The target is a DnaJ-like heat shock protein from an unclassified Synechococcus.

Target sequence: MYAPIDRMIGEVINPFPAQFKALSADPYDDELMEAFCSYLETSSRKMERVKTLFQSLPTPASARGFGLSVYHCLSEVEDALAELERYTMGYVDNYLHDGREMLREAKQRRKRLQDERRRLDIL

Starting minibinder sequence: MSRIERLIKELFSDESEEEIEAIIEVFEDILKSGGSEDELIRSIKKYKKNREDRGFDRALERLRRR

Folding the sequences together gives this model.
């Protein structure tokens, strides 16, 4: 159950370091910014679908706390994407910074969840 | 040829192959872990309904924000 959810989260968050590096190197590249905007839109739809799928699954009582942490991770990624989208609309550096910080926090939570999953022997 | 796989392909036939396979993978993992097939069938139908409802809610949110 959670392994496929974790993979879907990784597919969204793992490409960001390369994109941030590219944006830092050439912030005036219109094609790069357009690709970034397109990625944000696609990723936001994907995260909504993943979150909806997760909420539709049966949750055993023994895994309720772990499930809440997974939901929180999904929400952190969604919030980061929304913040980054604000950056692309207003070109306000604070939105970029805050979005990157939210992604860092989501990555840390994801790593803790990966370790917790192995310890709990959940699926 | 599982019942789960057939149901997902039927209910989500308008989605991309990639999306359909991802959904199948999630529910088959639960089935392999000893999940009830009847409970999973209900969850698949619930997911379809929830997905339609959230798509509508998201459209309404965009209209309000504009």
């Amino acid at each position: 159950m959670y392994a496929p959810i974790d993979r879907m989260i990784g597919e969204v968050i793992n490409p960001f370091p390369a994109q941030f590096k590219a944006l830092s190197a050439d912030p005036y590249d219109d094609e790069l910014m357009e690709a970034f905007c397109s990625y944000l839109e696609t990723s936001s739809r994907k995260m909504e679908r993943v979150k909806t799928l997760f909420q539709s699954l049966p949750t055993p009582a023994s895994a309720r706390g772990f499930g809440l942490s997974v939901y929180h991770c999904l929400s952190e990624v969604e919030d980061a994407l929304a913040e980054l989208e604000r950056y692309t609309m207003g070109y306000v550096d604070n939105y970029l910074h805050d979005g990157r910080e939210m992604l860092r926090e989501a990555k840390q939570r994801r790593k803790r969840l990966q370790d917790e999953r192995r310890r709990l022997d959940i699926l | 040829m599982s019942r789960i796989e057939r149901l997902i392909k039927e209910l989500f036939s308008d989605e991309s192959e990639e999306e359909i396979e991802a959904i199948i993978e999630v529910f088959e993992d639960i089935l392999k872990s000893g999940g009830s097939e009847d409970e999973l069938i209900r969850s698949i139908k619930k997911y379809k309904k929830n997905r339609e409802d959230r798509g509508f809610d998201r459209a309404l949110e965009r209209l309000r924000r504009r």

All structures and binding effects described here are computed predictions, and none is an experimental measurement.

Do Ser43His and Asn50His together disrupt the binder's association with the target? Yes, association is predicted to be severely disrupted. Both positions lie in the binder's third helix, where Ser43 only grazes the target's Ser56 and Pro58, and Asn50 hydrogen-bonds to that same Ser56. The model cannot place the mutant on the target reliably. One or both histidine rings may fit poorly here, and the starting design remains the current lead.

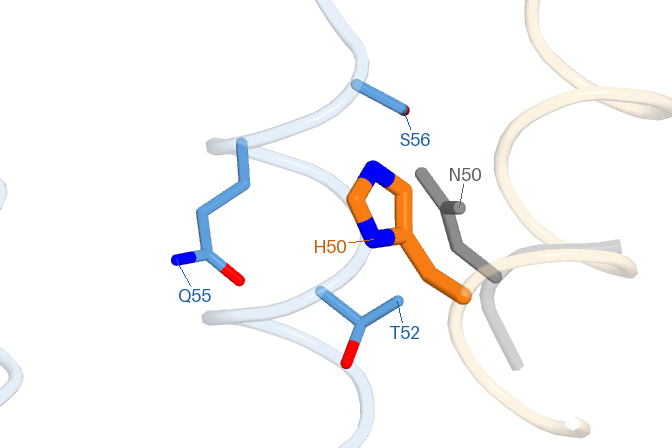
Asn50His is shown near the target's Thr52, Gln55 and Ser56, with the old side chain gray, the new one orange and target residues blue. Only one of the repeated predictions is pictured each time, with dashes for its possible hydrogen bonds; some don't hold up in repeat predictions, and the text doesn't count them.

How would Tyr47Leu and Arg51Glu change the binder's engagement with the target? They greatly weaken predicted engagement. In the current lead, Tyr47 of the third helix lies across the target's Thr52, Leu53 and Ser56, while Arg51 rests against the target's Arg49 despite their shared positive charge. Glutamate might seem a better partner for Arg49, yet no dependable complex emerges. Losing the broad aromatic ring could be the cause, though the two effects cannot be separated.

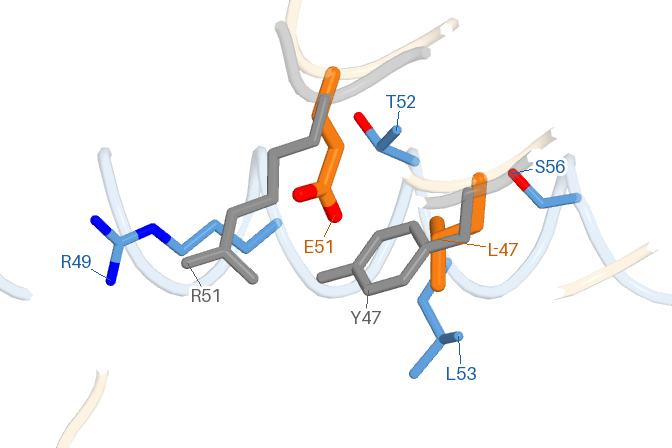
Tyr47Leu and Arg51Glu are overlaid on the earlier pose, beside the target's Arg49, Thr52, Leu53 and Ser56.

Do Glu39Phe and Arg54Leu leave binding unchanged? No, predicted binding goes down. On the binder's third helix, Glu39 leans on the target's Pro58, and Arg54 lies against the target's Thr52 while hydrogen-bonding to both Thr52 and Gln55. The mutant's position on the target is uncertain. A leucine side chain cannot make those hydrogen bonds, which may account for part of the loss.

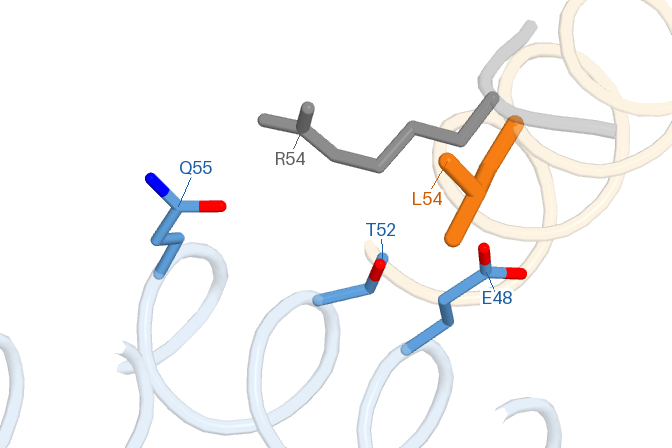
Arg54Leu is shown with the target's Glu48, Thr52 and Gln55.

Does Phe27Val disrupt the binder's association with the target? Yes, the model predicts severe disruption. Phe27, in the binder's second helix, sits against the target's Leu53 and Leu57, and with valine there the binder finds no convincing placement. This mutation acts alone, so the lesson is fairly direct: valine is also hydrophobic, but probably too short to cover the two leucines as the ring does.

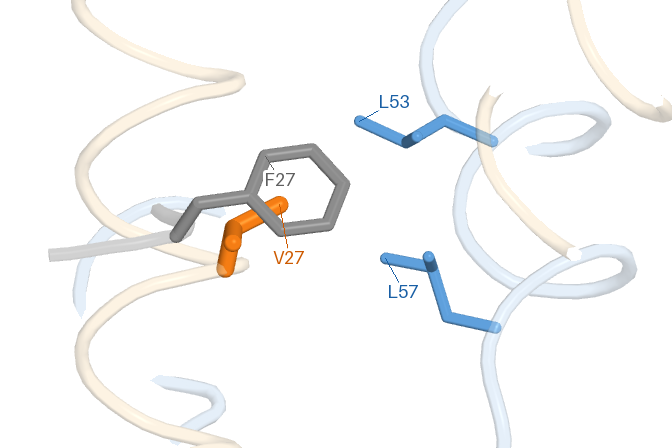
Phe27Val is shown with the target's Leu53 and Leu57.

How would Glu15Asp and Asp57Thr change the binder's engagement with the target? They strengthen predicted engagement. Binder residue 15, in a loop, only brushes the target's Arg49 before and after, and binder residue 57, in the third helix, makes no lasting target contact in either form. Elsewhere, the binder's Asp29 gains a hydrogen bond to the backbone of the target's Met1. The mutated residues' own contacts do not explain the gain. This mutant becomes the current lead.

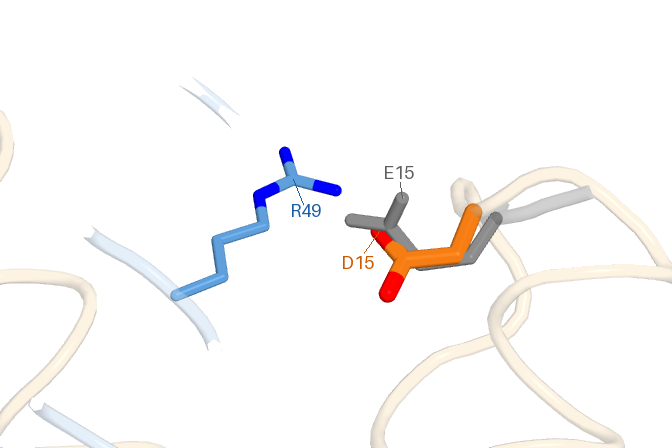
Glu15Asp is shown with the target's Arg49.

Do Asp15Met and Ile30Ala leave binding unchanged? No, computed binding falls steeply. In the current lead, the loop residue Asp15 is at the fringe of the target's Arg49, and Ile30 of the second helix contacts the target's Met1 and Leu57. The mutant removes a negative charge and trims a hydrophobic side chain, and it cannot be placed with confidence. This pair alone does not reveal which change matters.

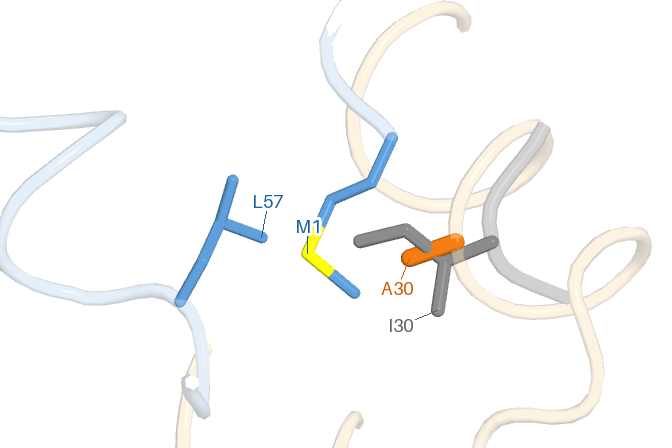
Ile30Ala is shown with the target's Met1 and Leu57.

Do Ile8Val and Asn50Leu disrupt the binder's association with the target? No, association is predicted to be promoted. Binder residue 8, in the first helix, has no persistent target contact either way. Position 50 trades a hydrogen bond to the target's Ser56 for leucine packing against the target's Thr52, and the binder's Arg62 gains a salt bridge to the target's Glu41. Leucine favors helices and can meet a threonine's methyl group, so it plausibly contributes. Both mutations are carried forward.

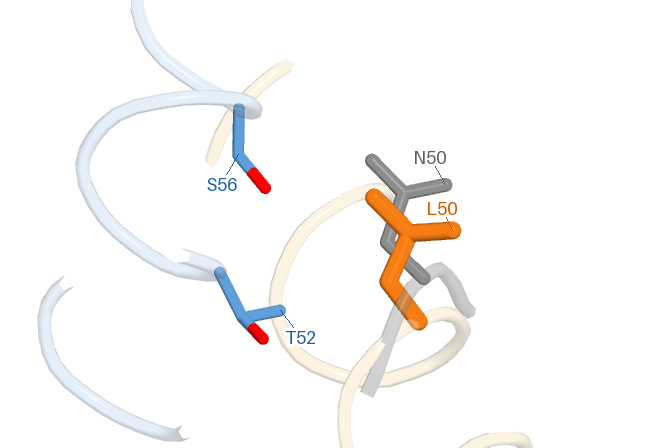
Asn50Leu is shown with the target's Thr52 and Ser56.

How would Arg51Lys and Arg62Glu change the binder's engagement with the target? They sharply weaken computed engagement. Lys51 loses arginine's contact with the target's Arg49 and merely skims Thr52. Glu62, farther along the third helix, gives up the salt bridge to the target's Glu41 and gains nothing from the nearby target Arg45. Other contacts reshuffle: the binder picks up interactions with the target's Arg7, Met8 and Gln55 but loses some with Pro4, Leu57 and Pro58. Keeping a positive charge at position 51 does not preserve its contact.

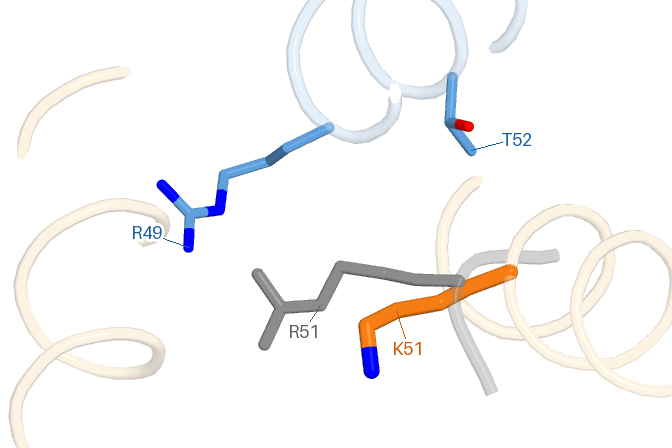
Arg51Lys is shown with the target's Arg49 and Thr52.

Do Glu39Gln and Arg51Ile leave binding unchanged? No, predicted binding drops a long way. These mutations remove the charges from the binder residues that touch the target's Pro58 and Arg49, respectively, and no reliable complex results. Isoleucine would end the like-charge pairing with Arg49, but it also lacks arginine's reach and flat guanidinium group, which may matter more.

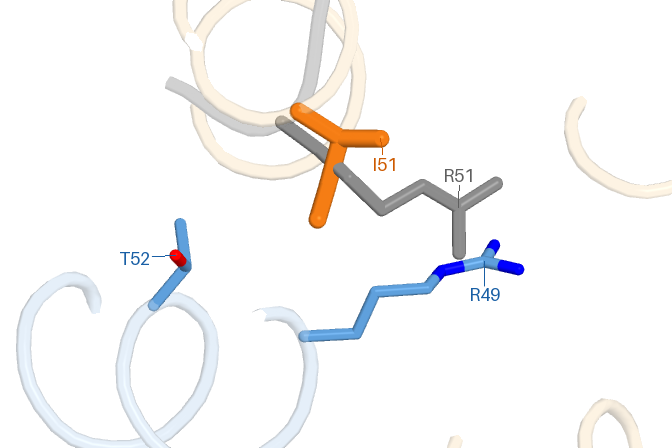
Arg51Ile is shown with the target's Arg49 and Thr52.

Do Glu39Ala and Arg62Leu disrupt the binder's association with the target? Yes, modelled association is disrupted. Ala39 no longer reaches the target's Pro58, and Leu62 cannot form the salt bridge to the target's Glu41. The binder's Val26 gains contact with the target's Leu53, and the binder's Arg58 is no longer close to the like-charged target Arg45. These benefits apparently fail to offset the two lost contacts.

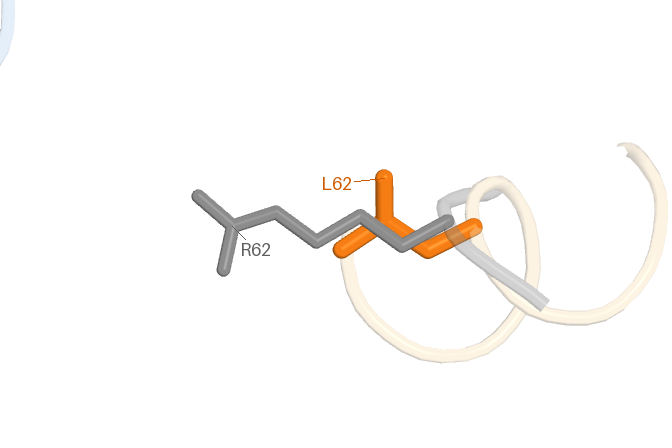
Arg62Leu is shown with the old binder overlaid on the new pose, and no target residue is near enough to be drawn.

How would Glu25Asp and Arg51Ile change the binder's engagement with the target? They are expected to weaken it greatly. Glu25, in the binder's second helix, touches the target's Pro4 and forms a salt bridge with Arg7, while the binder's Arg51 lies against the target's Arg49. The mutant has no well-defined placement. The shorter aspartate may struggle to reach Arg7, but Arg51Ile has now appeared in two heavily weakened mutants, which casts suspicion on it too.

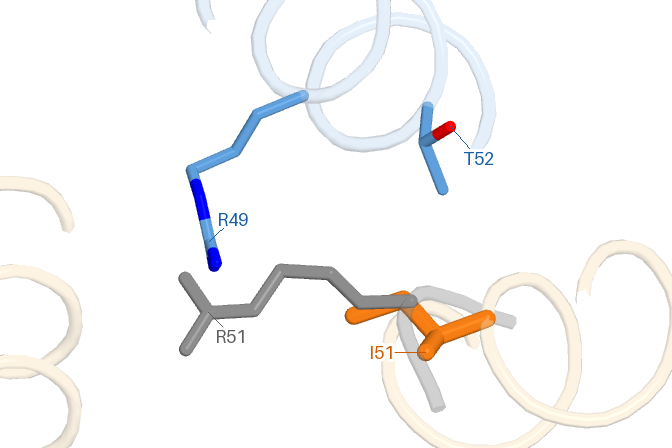
Arg51Ile is drawn beside the target's Arg49 and Thr52.

Does Ile30Ala on its own leave binding unchanged? No, predicted binding goes up. Alanine keeps only a glancing contact with the target's Leu57, but the binder's Ile23 now meets the target's Leu53, and its Asp29 meets the target's Pro4. Binder Val26 loses Pro4, and binder Arg62 loses its salt bridge. The smaller side chain may let the second helix settle differently. This points to Asp15Met as the likelier problem in the earlier pair, although the background has since changed. Ala30 joins the current lead.

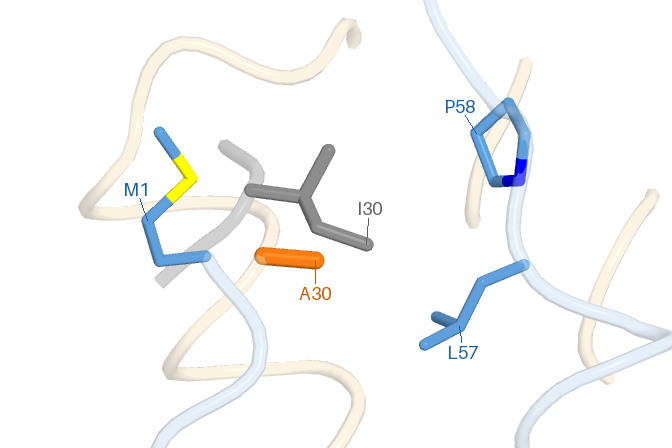
Ile30Ala is shown with the target's Met1, Leu57 and Pro58.

Does Lys46Gln disrupt the binder's association with the target? Yes, the predicted disruption is large. Lys46, in the binder's third helix, lies against the target's Ser56, and the glutamine mutant cannot be positioned reliably. Lysine's length or charge may be important, but this one modest contact does not explain so great a loss.

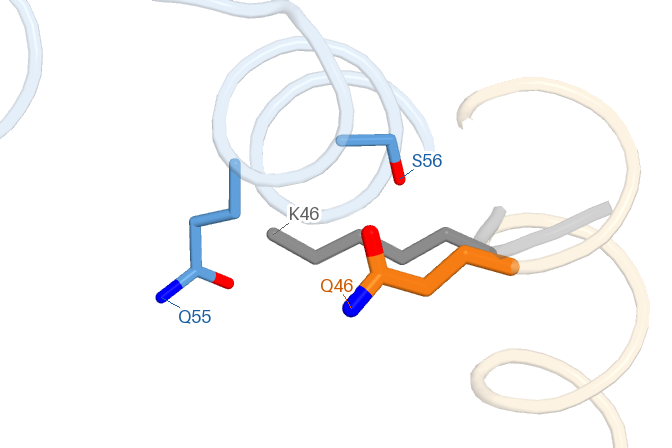
Lys46Gln is overlaid on the earlier pose, beside the target's Gln55 and Ser56.

How would Leu40His and Tyr47Glu change the binder's engagement with the target? They severely weaken modelled engagement. In the current lead's third helix, Leu40 contacts the target's Pro58, and Tyr47 covers the target's Thr52, Leu53 and Ser56. The mutant yields no trustworthy complex. Both replacements are more polar, and putting a charge against the target's Leu53 is likely to be costly.

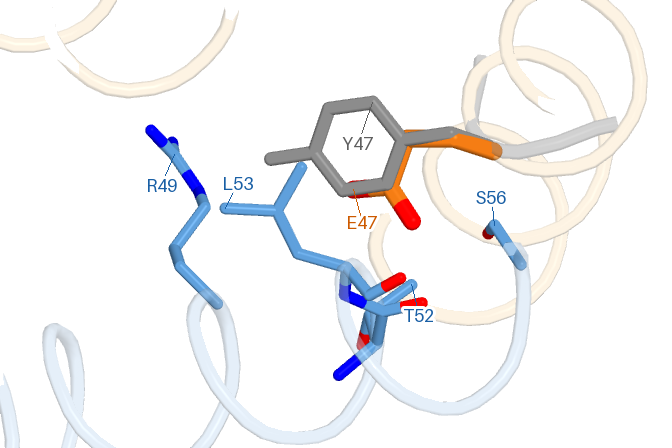
Tyr47Glu is overlaid on the earlier pose, beside the target's Arg49, Thr52, Leu53 and Ser56.

Does Tyr47Phe leave binding unchanged? No, computed binding goes down. The ring still covers the target's Thr52, Leu53 and Ser56, but the binder's Arg51 loses contact with the target's Arg49. Only a hydroxyl group has been removed, so that group seems to matter, perhaps by helping to position neighboring side chains.

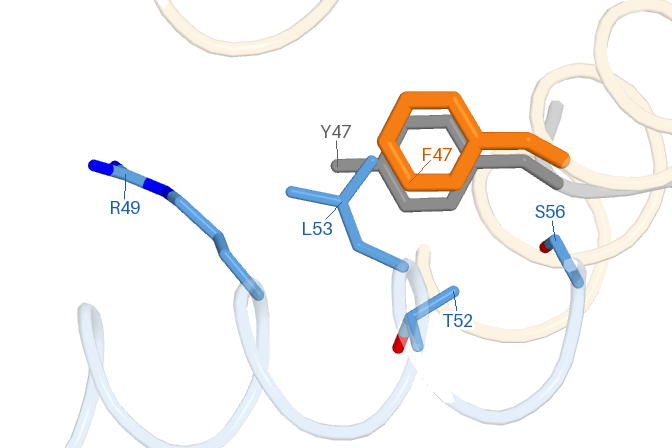
Tyr47Phe is shown with the target's Arg49, Thr52, Leu53 and Ser56.

Do Glu39Lys and Leu50Ala disrupt the binder's association with the target? Yes, predicted association suffers heavily. Lys39 loses contact with the target's Pro58, and Ala50 scarcely reaches the target's Thr52. Binder Val26 gains contacts with the target's Pro4 and Leu53, but binder Ile23 leaves Leu53, and binder Glu19 loses a salt bridge to the target's Arg49. Reduced packing along the third helix is a plausible cause.

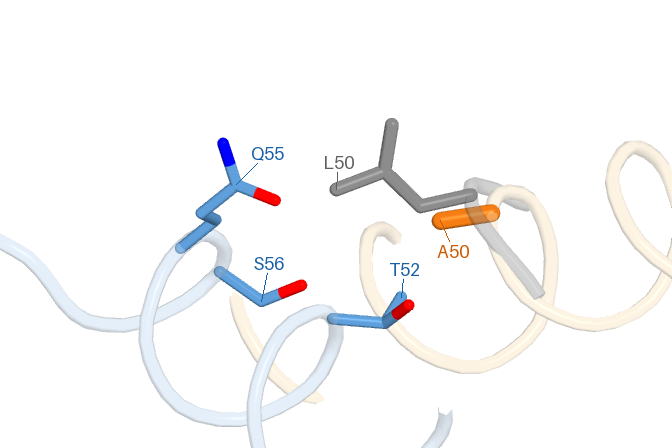
Leu50Ala is shown with the target's Thr52, Gln55 and Ser56.

How would Leu40Ala change the binder's engagement with the target? It weakens predicted engagement. The binder's Leu40 rests on the target's Pro58, whereas alanine makes no sustained target contact. With no other mutation present, this suggests that covering the nonpolar proline ring is worthwhile and takes more than a methyl group.

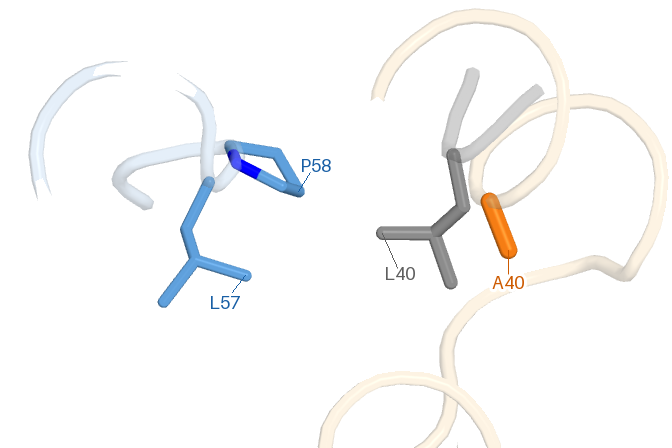
Leu40Ala is shown with the target's Leu57 and Pro58.

Do Asp29Leu and Phe56Leu leave binding unchanged? No, predicted binding goes up. In the binder's second helix, Asp29 touches only the target's Pro4, while leucine reaches both Met1 and Pro4, a sensible match for two nonpolar residues. Binder residue 56, in the third helix, has no stable target contact either way. Binder Val26 gains contacts with the target's Pro4 and Leu53 as binder Ile23 leaves Leu53, and binder Arg58 exchanges a salt bridge with the target's Glu48 for a hydrogen bond to Ser44. Neither mutation can be credited alone, and both are kept.

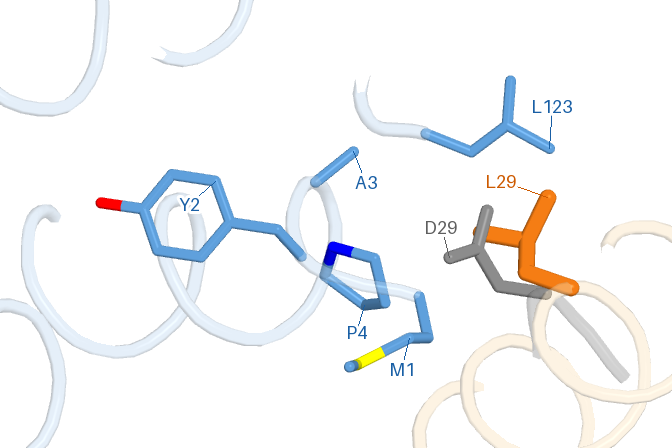
Asp29Leu is shown with the target's Met1, Tyr2, Ala3, Pro4 and Leu123.

This last mutant is the best design overall, carrying Ile8Val, Glu15Asp, Asp29Leu, Ile30Ala, Asn50Leu, Phe56Leu and Asp57Thr. It is predicted to bind far better than the starting design, through a confidently modelled interface.

Final sequence: MSRIERLVKELFSDDSEEEIEAIIEVFELALKSGGSEDELIRSIKKYKKLREDRGLTRALERLRRR

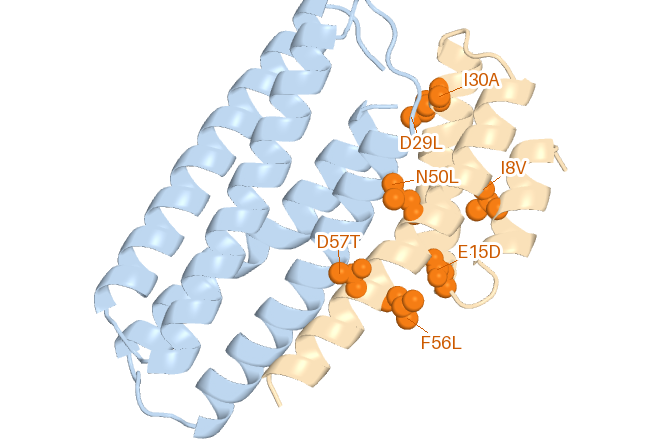
The final complex is shown with the target pale blue, the binder pale orange and side chains that differ from the start as orange spheres.

The predictions favor a binder that covers the target's nonpolar Met1, Pro4, Leu53, Leu57 and Pro58. Single mutations support a large hydrophobic ring at binder position 27, a tyrosine with its hydroxyl at 47, a leucine-sized side chain at 40, lysine at 46 and a small residue at 30. Binder Val26 adds to the hydrophobic cover. Leucines at binder positions 29 and 50 appear to suit the target's Met1 and Pro4 and its Thr52, respectively, though each arrived with a second mutation.

Around this core, the favored design uses long, charged side chains. Binder Glu19 and Glu25 pair with the target's Arg49 and Arg7, binder Arg54 and Arg58 hydrogen-bond to the target's Thr52, Gln55 and Ser44, and binder Arg62 pairs with the target's Glu41. Binder Glu39 and Arg51 also seem worth keeping, since every mutant that replaces either fares worse, although neither is ever changed alone.

The predictions argue against shrinking the binder's side chains at 27, 40 or 47, placing polar or charged groups on the target's hydrophobic surface, and assuming that a conservative swap is harmless or that the like-charged contact with the target's Arg49 needs repair.